# Minibinder substitutions against a RelE/ParE family toxin

The target was a type II toxin-antitoxin system RelE/ParE family toxin from a Spirochaetaceae bacterium.

Target sequence: MIRIIWSTIAAQDLDDIVSWILDNHSTRQAESFVNTIDAEVQQLLQQPQSGRVIPELERQNITKYHELVLPPWRLFYTIDSDQVLIHAVIDGKRNIEDVLLRRNIR

Starting binder sequence: MTAEEMFEELARLMERARKGFSYLAGAVFPRLMLSFLKEASSPKSSKKKMRKQYKKIKALLEVYEEKEEKKEQ

Structure prediction before any mutation:
Amino acid sequence: MIRIIWSTIAAQDLDDIVSWILDNHSTRQAESFVNTIDAEVQQLLQQPQSGRVIPELERQNITKYHELVLPPWRLFYTIDSDQVLIHAVIDGKRNIEDVLLRRNIR
Amino acid sequence: MTAEEMFEELARLMERARKGFSYLAGAVFPRLMLSFLKEASSPKSSKKKMRKQYKKIKALLEVYEEKEEKKEQ
């Protein structure tokens, strides 16, 4: 049985994004974001490898990191046995390598 | 309204809206409410900022309550 695990930092990312949407947009957009993320992440229970390998890292022969692209956001995860571990949800304009290094995600 | 009264109102609303939560909403929204209480207890908090946050969280929970009411029709 596949389990989805949100790291503490990734959960904080999610909370921060919801708060930001509430501050700068509408409650309907916040609800839509939450439901969209939930639906996309729930599909990983059936197909954990459905997210593409992160292209920036694939060019460096690092293939264990997958992503779901939900513009303007990118959600980064790895698969460990029967666990999907979500490491980050970030603005797609950000440098992924900087985020992973600052968070000590390897 | 005091910070405690606002939190109690959000808590009552969350219990009504909970049936309509997606899995992720069930994790995120309790954390948003705890953050509100933590901010409201801070000596740096302002009543205007706190009331603005209360209204935003309330409106979000009401969206989910409306969805649940439509299912019951």

All structures and binding outcomes were predicted by computation, and none was measured experimentally.

## 1. A25V

Carrying A25V, the binder was predicted to bind far worse than the starting design, which remained the reference (the best design so far). A25, in binder helix 2, had only grazed target V34, and the mutant could not be placed reliably on the target. The branched valine may have been too bulky for this position.

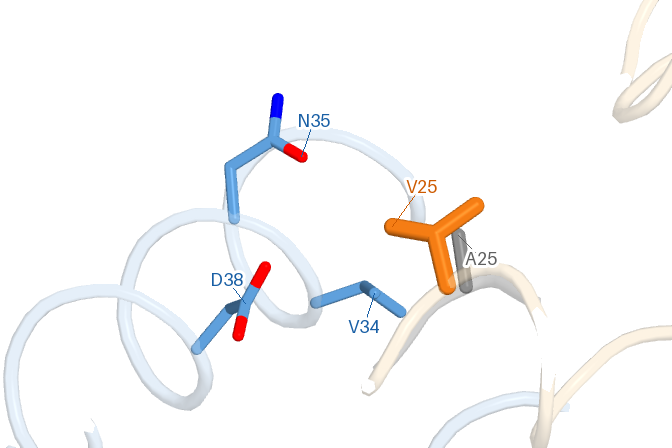
A25V near target V34, N35 and D38, with the old side chain gray, the new one orange and target residues blue, as in all close-ups. Only one of the repeated predictions is pictured each time, with dashes for its possible hydrogen bonds; the description keeps to bonds found in a majority of the models.

## 2. Y23F, L24A, K56S and E66D

Together, Y23F, L24A, K56S and E66D were predicted to be highly unfavorable for binding and were discarded. In the reference, the backbones of binder Y23 and L24 hydrogen-bonded to target D38, and L24 nestled against W6, L14, I37 and D38. In helix 3, K56 touched target L22 and formed a salt bridge with D23, while E66 paired with R28. The mutant had no dependable binding mode. Lost hydrophobic contact at position 24 or the shortened side chains in helix 3 could have contributed, but their effects were not separable.

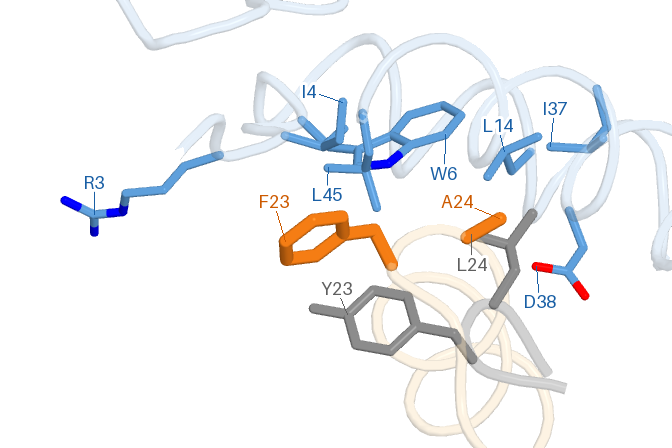
L24A and Y23F with target residues including W6, L14, I37 and D38.

## 3. Y23K

Y23K appeared to make the binder more potent in the prediction, and this mutant became the reference. Binder Y23, in helix 2, had hydrogen-bonded to target D38 through its backbone, whereas K23 only brushed D38 and Q42. Binder S22 also lost its hydrogen bond to D38. These contacts did not explain the gain, although a positive charge near the aspartate may have helped.

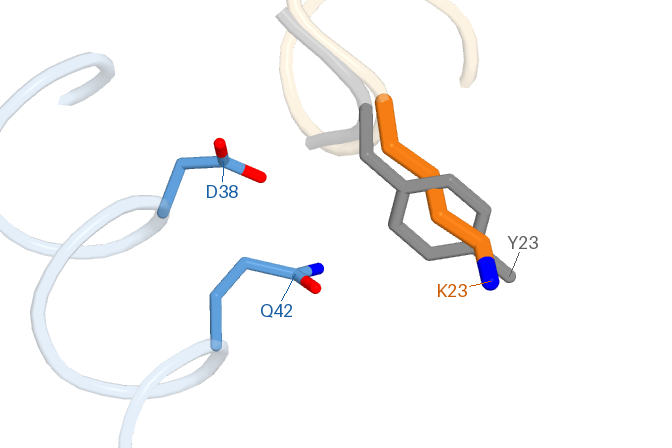
Y23K beside target D38 and Q42.

## 4. Q53M

The Q53M mutant was predicted to bind more weakly than the reference and was dropped. Q53, in binder helix 3, had lightly touched target D23, while M53 made no persistent contact. Binder K56 exchanged a hydrogen bond to the target L22 backbone for a salt bridge with D23, and F29 lost contact with target V34. These indirect shifts left the cause uncertain.

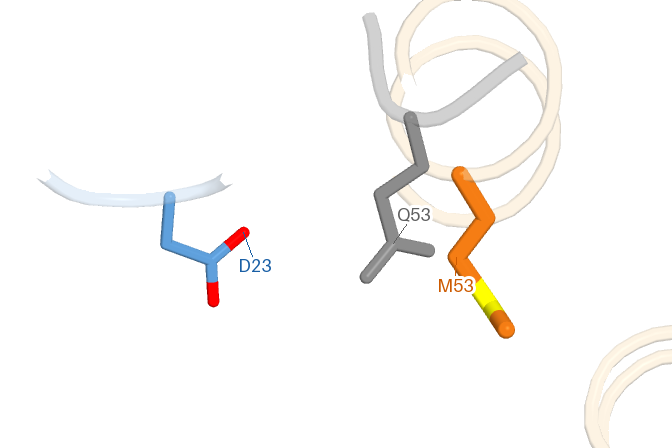
Q53M near target D23.

## 5. L60S

With L60S, expected affinity fell sharply, so leucine was retained. L60, in binder helix 3, had rested against target L22, T27, A30 and E31, and no reliable complex was obtained with serine. A small polar side chain probably could not replace the nonpolar bulk covering this patch.

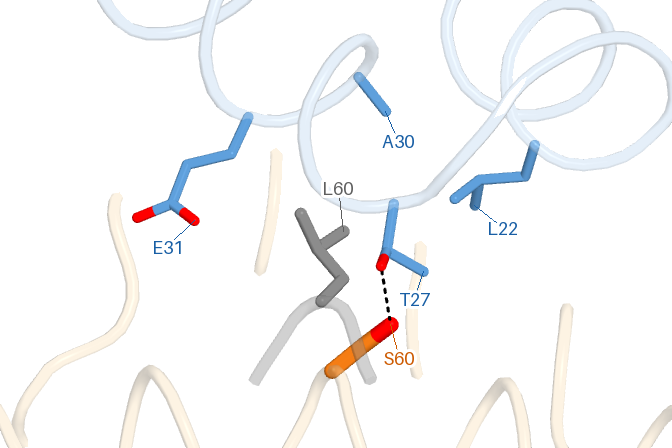
L60S with target L22, T27, A30 and E31.

## 6. S22D

Carrying S22D, the binder was predicted to bind worse than the reference, which stood. Both serine and aspartate at this binder loop position lay against target D38, but aspartate brought two negative charges together. Repulsion probably outweighed the new contacts of binder L24 with target V34 and of binder K56 with target D23.

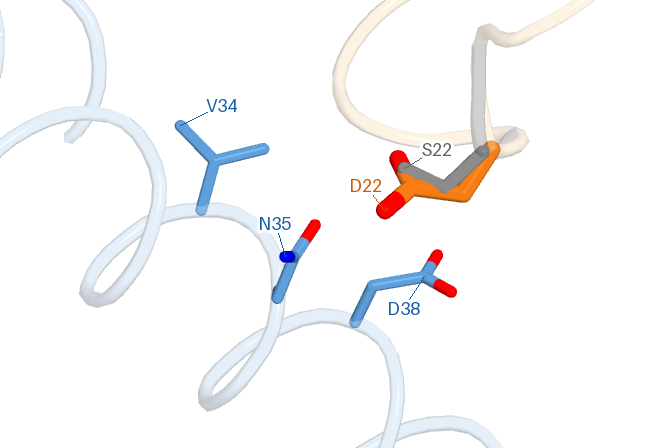
S22D with target V34, N35 and D38.

## 7. V28K

V28K was computed to be strongly unfavorable for binding and was not kept. V28, in binder helix 2, had sat against target L14 and V18, whereas the mutant's placement was uncertain. Forcing a long, charged side chain onto this hydrophobic surface was probably costly, despite the nearby target D15.

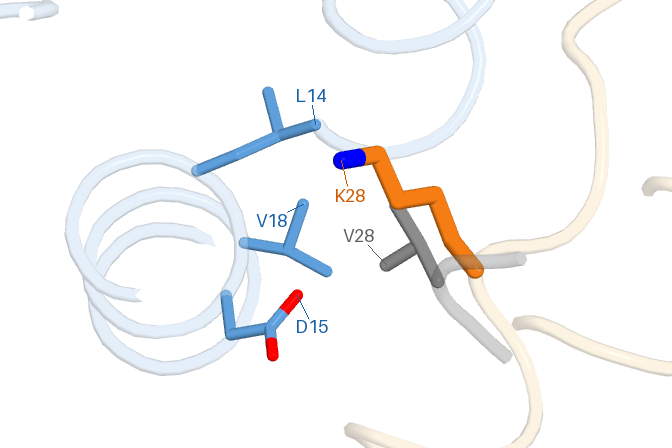
V28K, overlaid on the earlier design's pose, with target L14, D15 and V18.

## 8. K56N

K56N raised the binder's predicted potency, and the mutant became the new reference. K56, in binder helix 3, had leaned on target L22 and hydrogen-bonded to the backbone at L22 and D23. N56 kept the L22 contact and hydrogen-bonded to D23. Binder K52 now met D23 in a salt bridge and S22 hydrogen-bonded to target N35, although F29 left target V34. The shorter amide may have satisfied D23 while giving K52 room to approach.

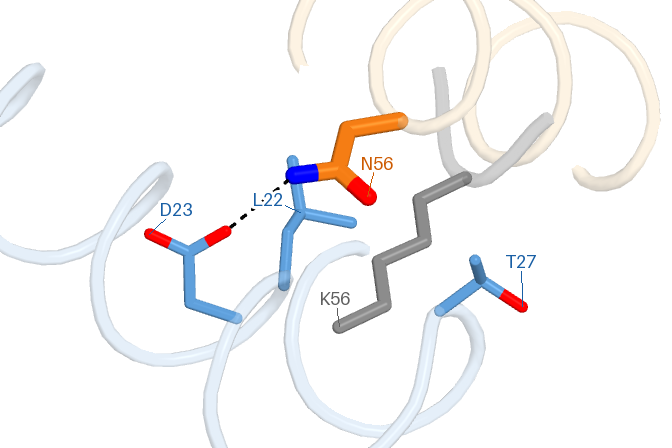
K56N with target L22, D23 and T27.

## 9. V63N

Against the reference, V63N gave much weaker predicted binding and was set aside. V63, in binder helix 3, had packed against target R28 and E31. N63 still touched R28 and hydrogen-bonded to T27, including its backbone, while binder L60 gained contact with T27. The new bonds apparently did not repay the loss of nonpolar packing along the charged target side chains.

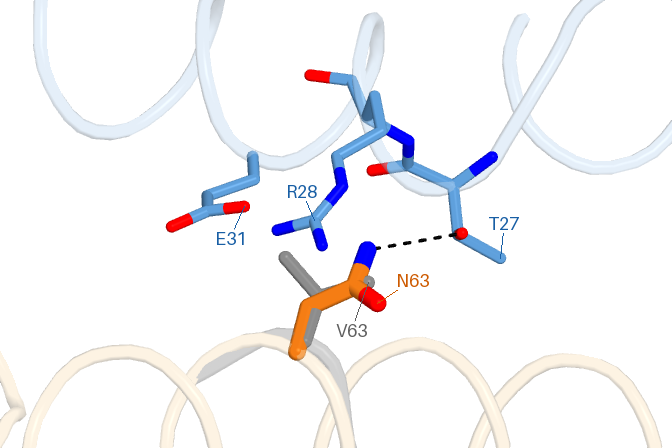
V63N with target T27, R28 and E31.

## 10. F29L, M50I, V63L and K67E

With F29L, M50I, V63L and K67E combined, affinity was expected to increase, and all four entered the reference. Binder positions 29 (helix 2) and 50 (helix 3) had no lasting target contact before or after. L63 kept the valine's contacts with target R28 and E31 and also reached T27. K67E replaced a salt bridge to E31 with one to R28, while placing a like charge near E31. Binder L60 shifted from target L22 and A30 toward T27. Broader packing and the new charge pairing were plausible contributors, but no single substitution could be credited.

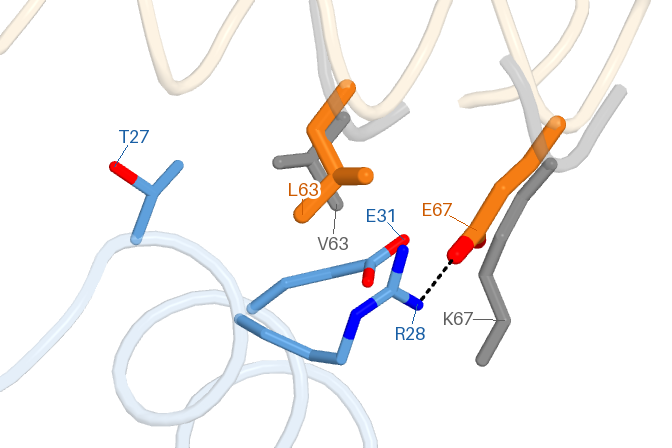
V63L and K67E with target T27, R28 and E31.

## 11. L24R, A59L, L63F and E67V

Carrying L24R, A59L, L63F and E67V, the binder was predicted to bind far worse, and the reference was unchanged. The mutant adopted a different pose. Binder R24 paired with target D16, leaving the leucine's site on W6, L14, V34, I37 and D38. Helix 3 moved from the region of target T27 and R28: L59 met E31 and N35, F63 met L14, V34, I37 and D38, and V67 met W6, A11 and L14. A charge at position 24 may have driven the rearrangement, although it was not tested alone.

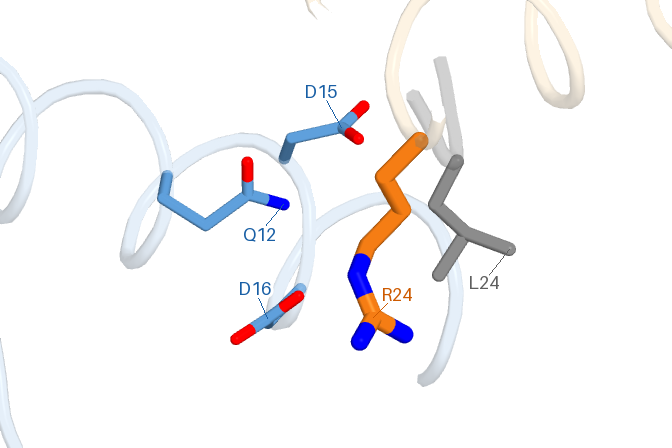
L24R with target Q12, D15 and D16, with the old binder overlaid on the new pose.

## 12. Y64W

Y64W was unfavorable for predicted binding and was not adopted. Y64, in binder helix 3, had lain against target E31 and hydrogen-bonded to N35. W64 kept the E31 contact and reached V34, but lost the hydrogen bond. The larger ring apparently did not compensate for the missing hydroxyl.

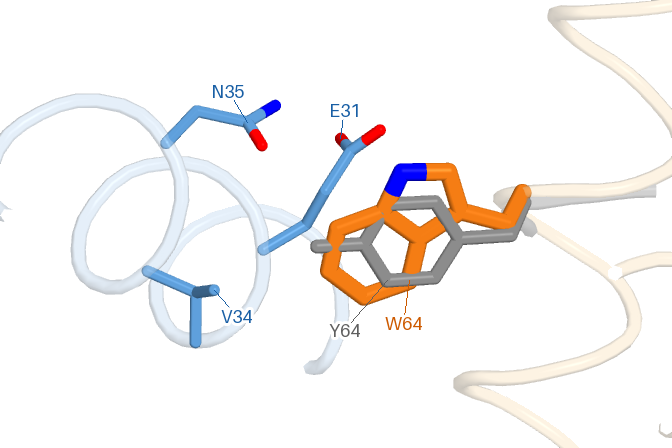
Y64W with target E31, V34 and N35.

## 13. S35R

S35R left the binder about equally potent in the prediction, so serine stayed. S35, in binder helix 2, had made no consistent contact, whereas R35 touched target D15 and formed a salt bridge with D16. Binder V28 and Y64 also gained packing against target V18 and N35, respectively. The added contacts brought no clear benefit, perhaps because a salt bridge at the interface edge competes with water.

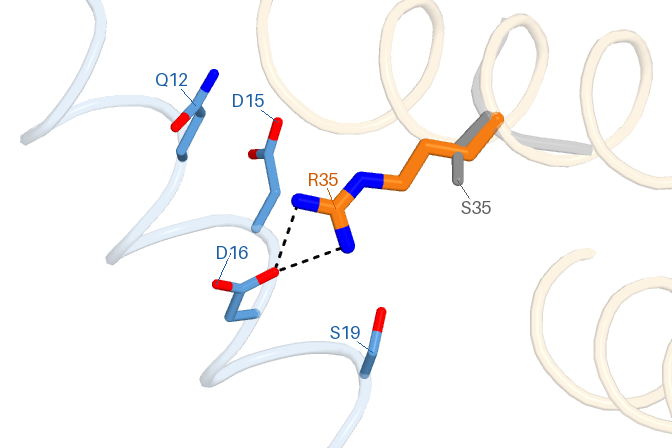
S35R with target Q12, D15, D16 and S19.

## 14. R18A

The R18A mutant and the reference were predicted to bind about the same, and the reference was kept. Neither side chain at this position in binder helix 1 engaged the target steadily, consistent with the neutral result. Binder L60 regained contact with target L22 without evident effect.

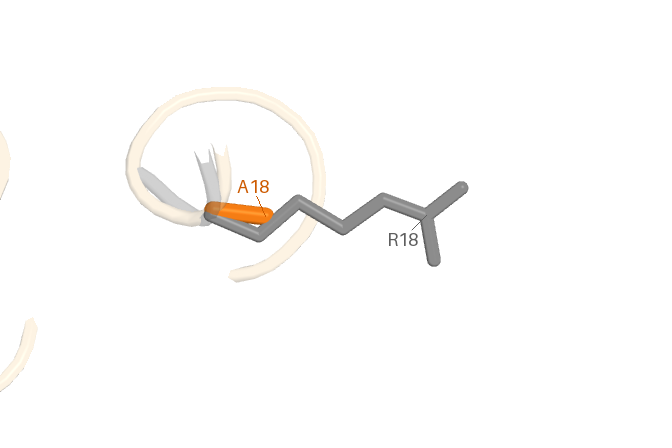
R18A, with no target residue close enough to be drawn.

## 15. R31Y

With R31Y, expected affinity decreased greatly, and arginine was retained. R31, in binder helix 2, had packed against target D15 and formed a salt bridge with it. Y31 touched D15 and Q12 and hydrogen-bonded to Q12, but could not pair charges. Binder S22 also lost its hydrogen bond to target N35, and binder K70 approached the like-charged target R28. Loss of the D15 salt bridge was the likeliest cause.

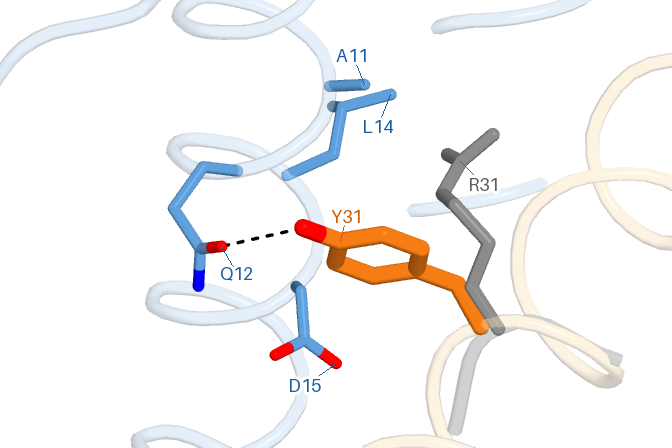
R31Y with target A11, Q12, L14 and D15.

## 16. K23R

Carrying K23R, the binder was predicted to bind much like the reference, so lysine remained. Binder K23 had only skimmed target D38 and Q42, while R23 packed against Q42. The similar outcomes suggested that a long, positive side chain was sufficient here and that closer contact added little.

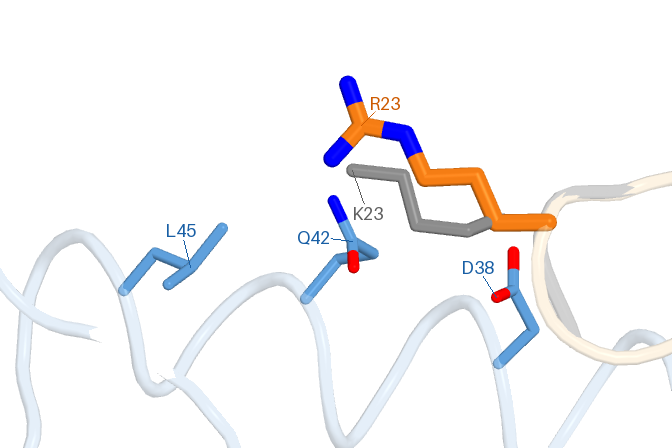
K23R with target D38, Q42 and L45.

## 17. Y64R

Y64R was predicted to be very unfavorable for binding and was not carried forward. Binder R64 formed a salt bridge with target E31, but gave up the tyrosine's packing on E31 and its hydrogen bond to N35. Binder S22 also lost its bond to N35, while V28 gained contact with target V18. Together with Y64W, this suggested that both the ring and the hydroxyl of tyrosine mattered.

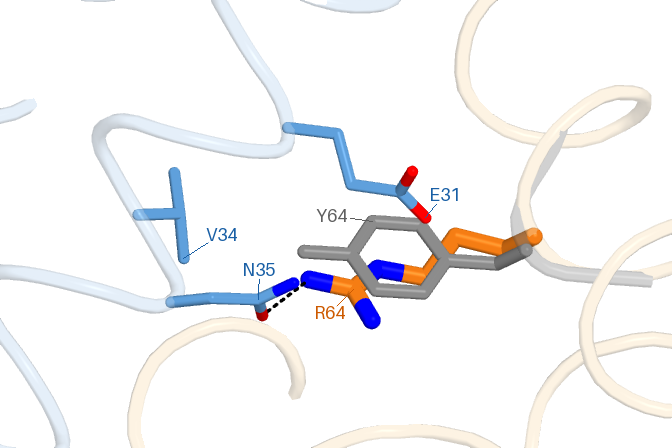
Y64R with target E31, V34 and N35.

## 18. N56K

The reversion N56K lowered predicted potency, and asparagine was kept. Binder K56 still touched target L22 but lacked the hydrogen bond to D23. Binder K52 lost its packing on D23 and E67 its salt bridge with target R28, although V28 and Y64 gained packing on target V18 and N35. Asparagine thus outperformed lysine in both backgrounds, possibly through better engagement of D23.

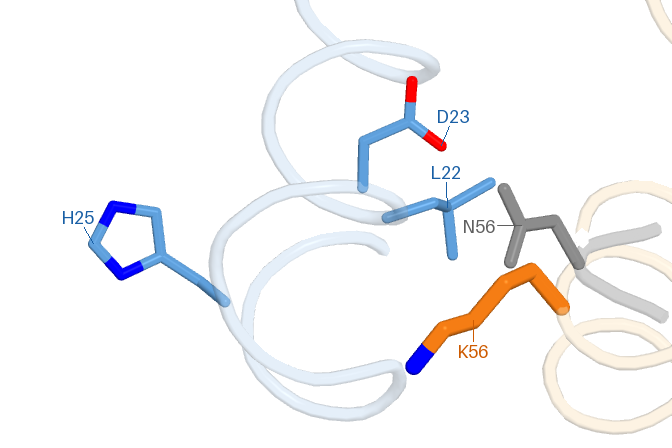
N56K with target L22, D23 and H25.

## Final design and target preferences

The best design was mutant 10, which carried Y23K, F29L, M50I, K56N, V63L and K67E. It was predicted to bind far better than the starting design, with a confidently modelled interface.

Final binder sequence: MTAEEMFEELARLMERARKGFSKLAGAVLPRLMLSFLKEASSPKSSKKKIRKQYKNIKALLELYEEEEEKKEQ

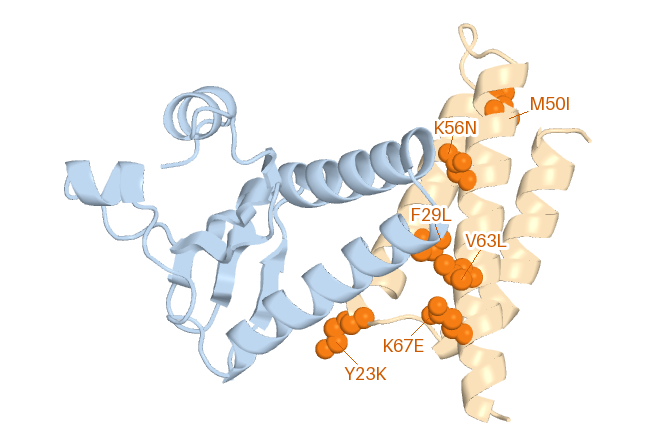
The final complex, with the target pale blue, the binder pale orange and side chains that differ from the start as orange spheres.

The predictions favored a binder whose helices 2 and 3 covered a mostly helical target surface with nonpolar side chains. These were L24 against target W6, L14, V34 and I37, V28 against L14, and L60 and L63 along the T27 to E31 stretch, with A59 touching T27. Leucine at positions 24 and 63 was assessed only in combined mutants.

Around this core, the predictions favored specific polar partners: arginine at binder position 31 for target D15, asparagine at 56 for D23, tyrosine at 64 for E31 and N35, and serine rather than aspartate at 22, beside N35 and D38. The L24 backbone also hydrogen-bonded to D38. Lysine or arginine suited position 23. Binder E67 paired with target R28, although its individual value was unresolved.

The predictions disfavored valine in place of alanine at binder position 25, methionine at 53, a negative charge beside target D38, and polar or charged replacements at 28, 60 and 63. New hydrogen bonds or salt bridges did not make up for displacing the established contacts at 31, 63 or 64, and an added salt bridge at 35 gave no clear gain.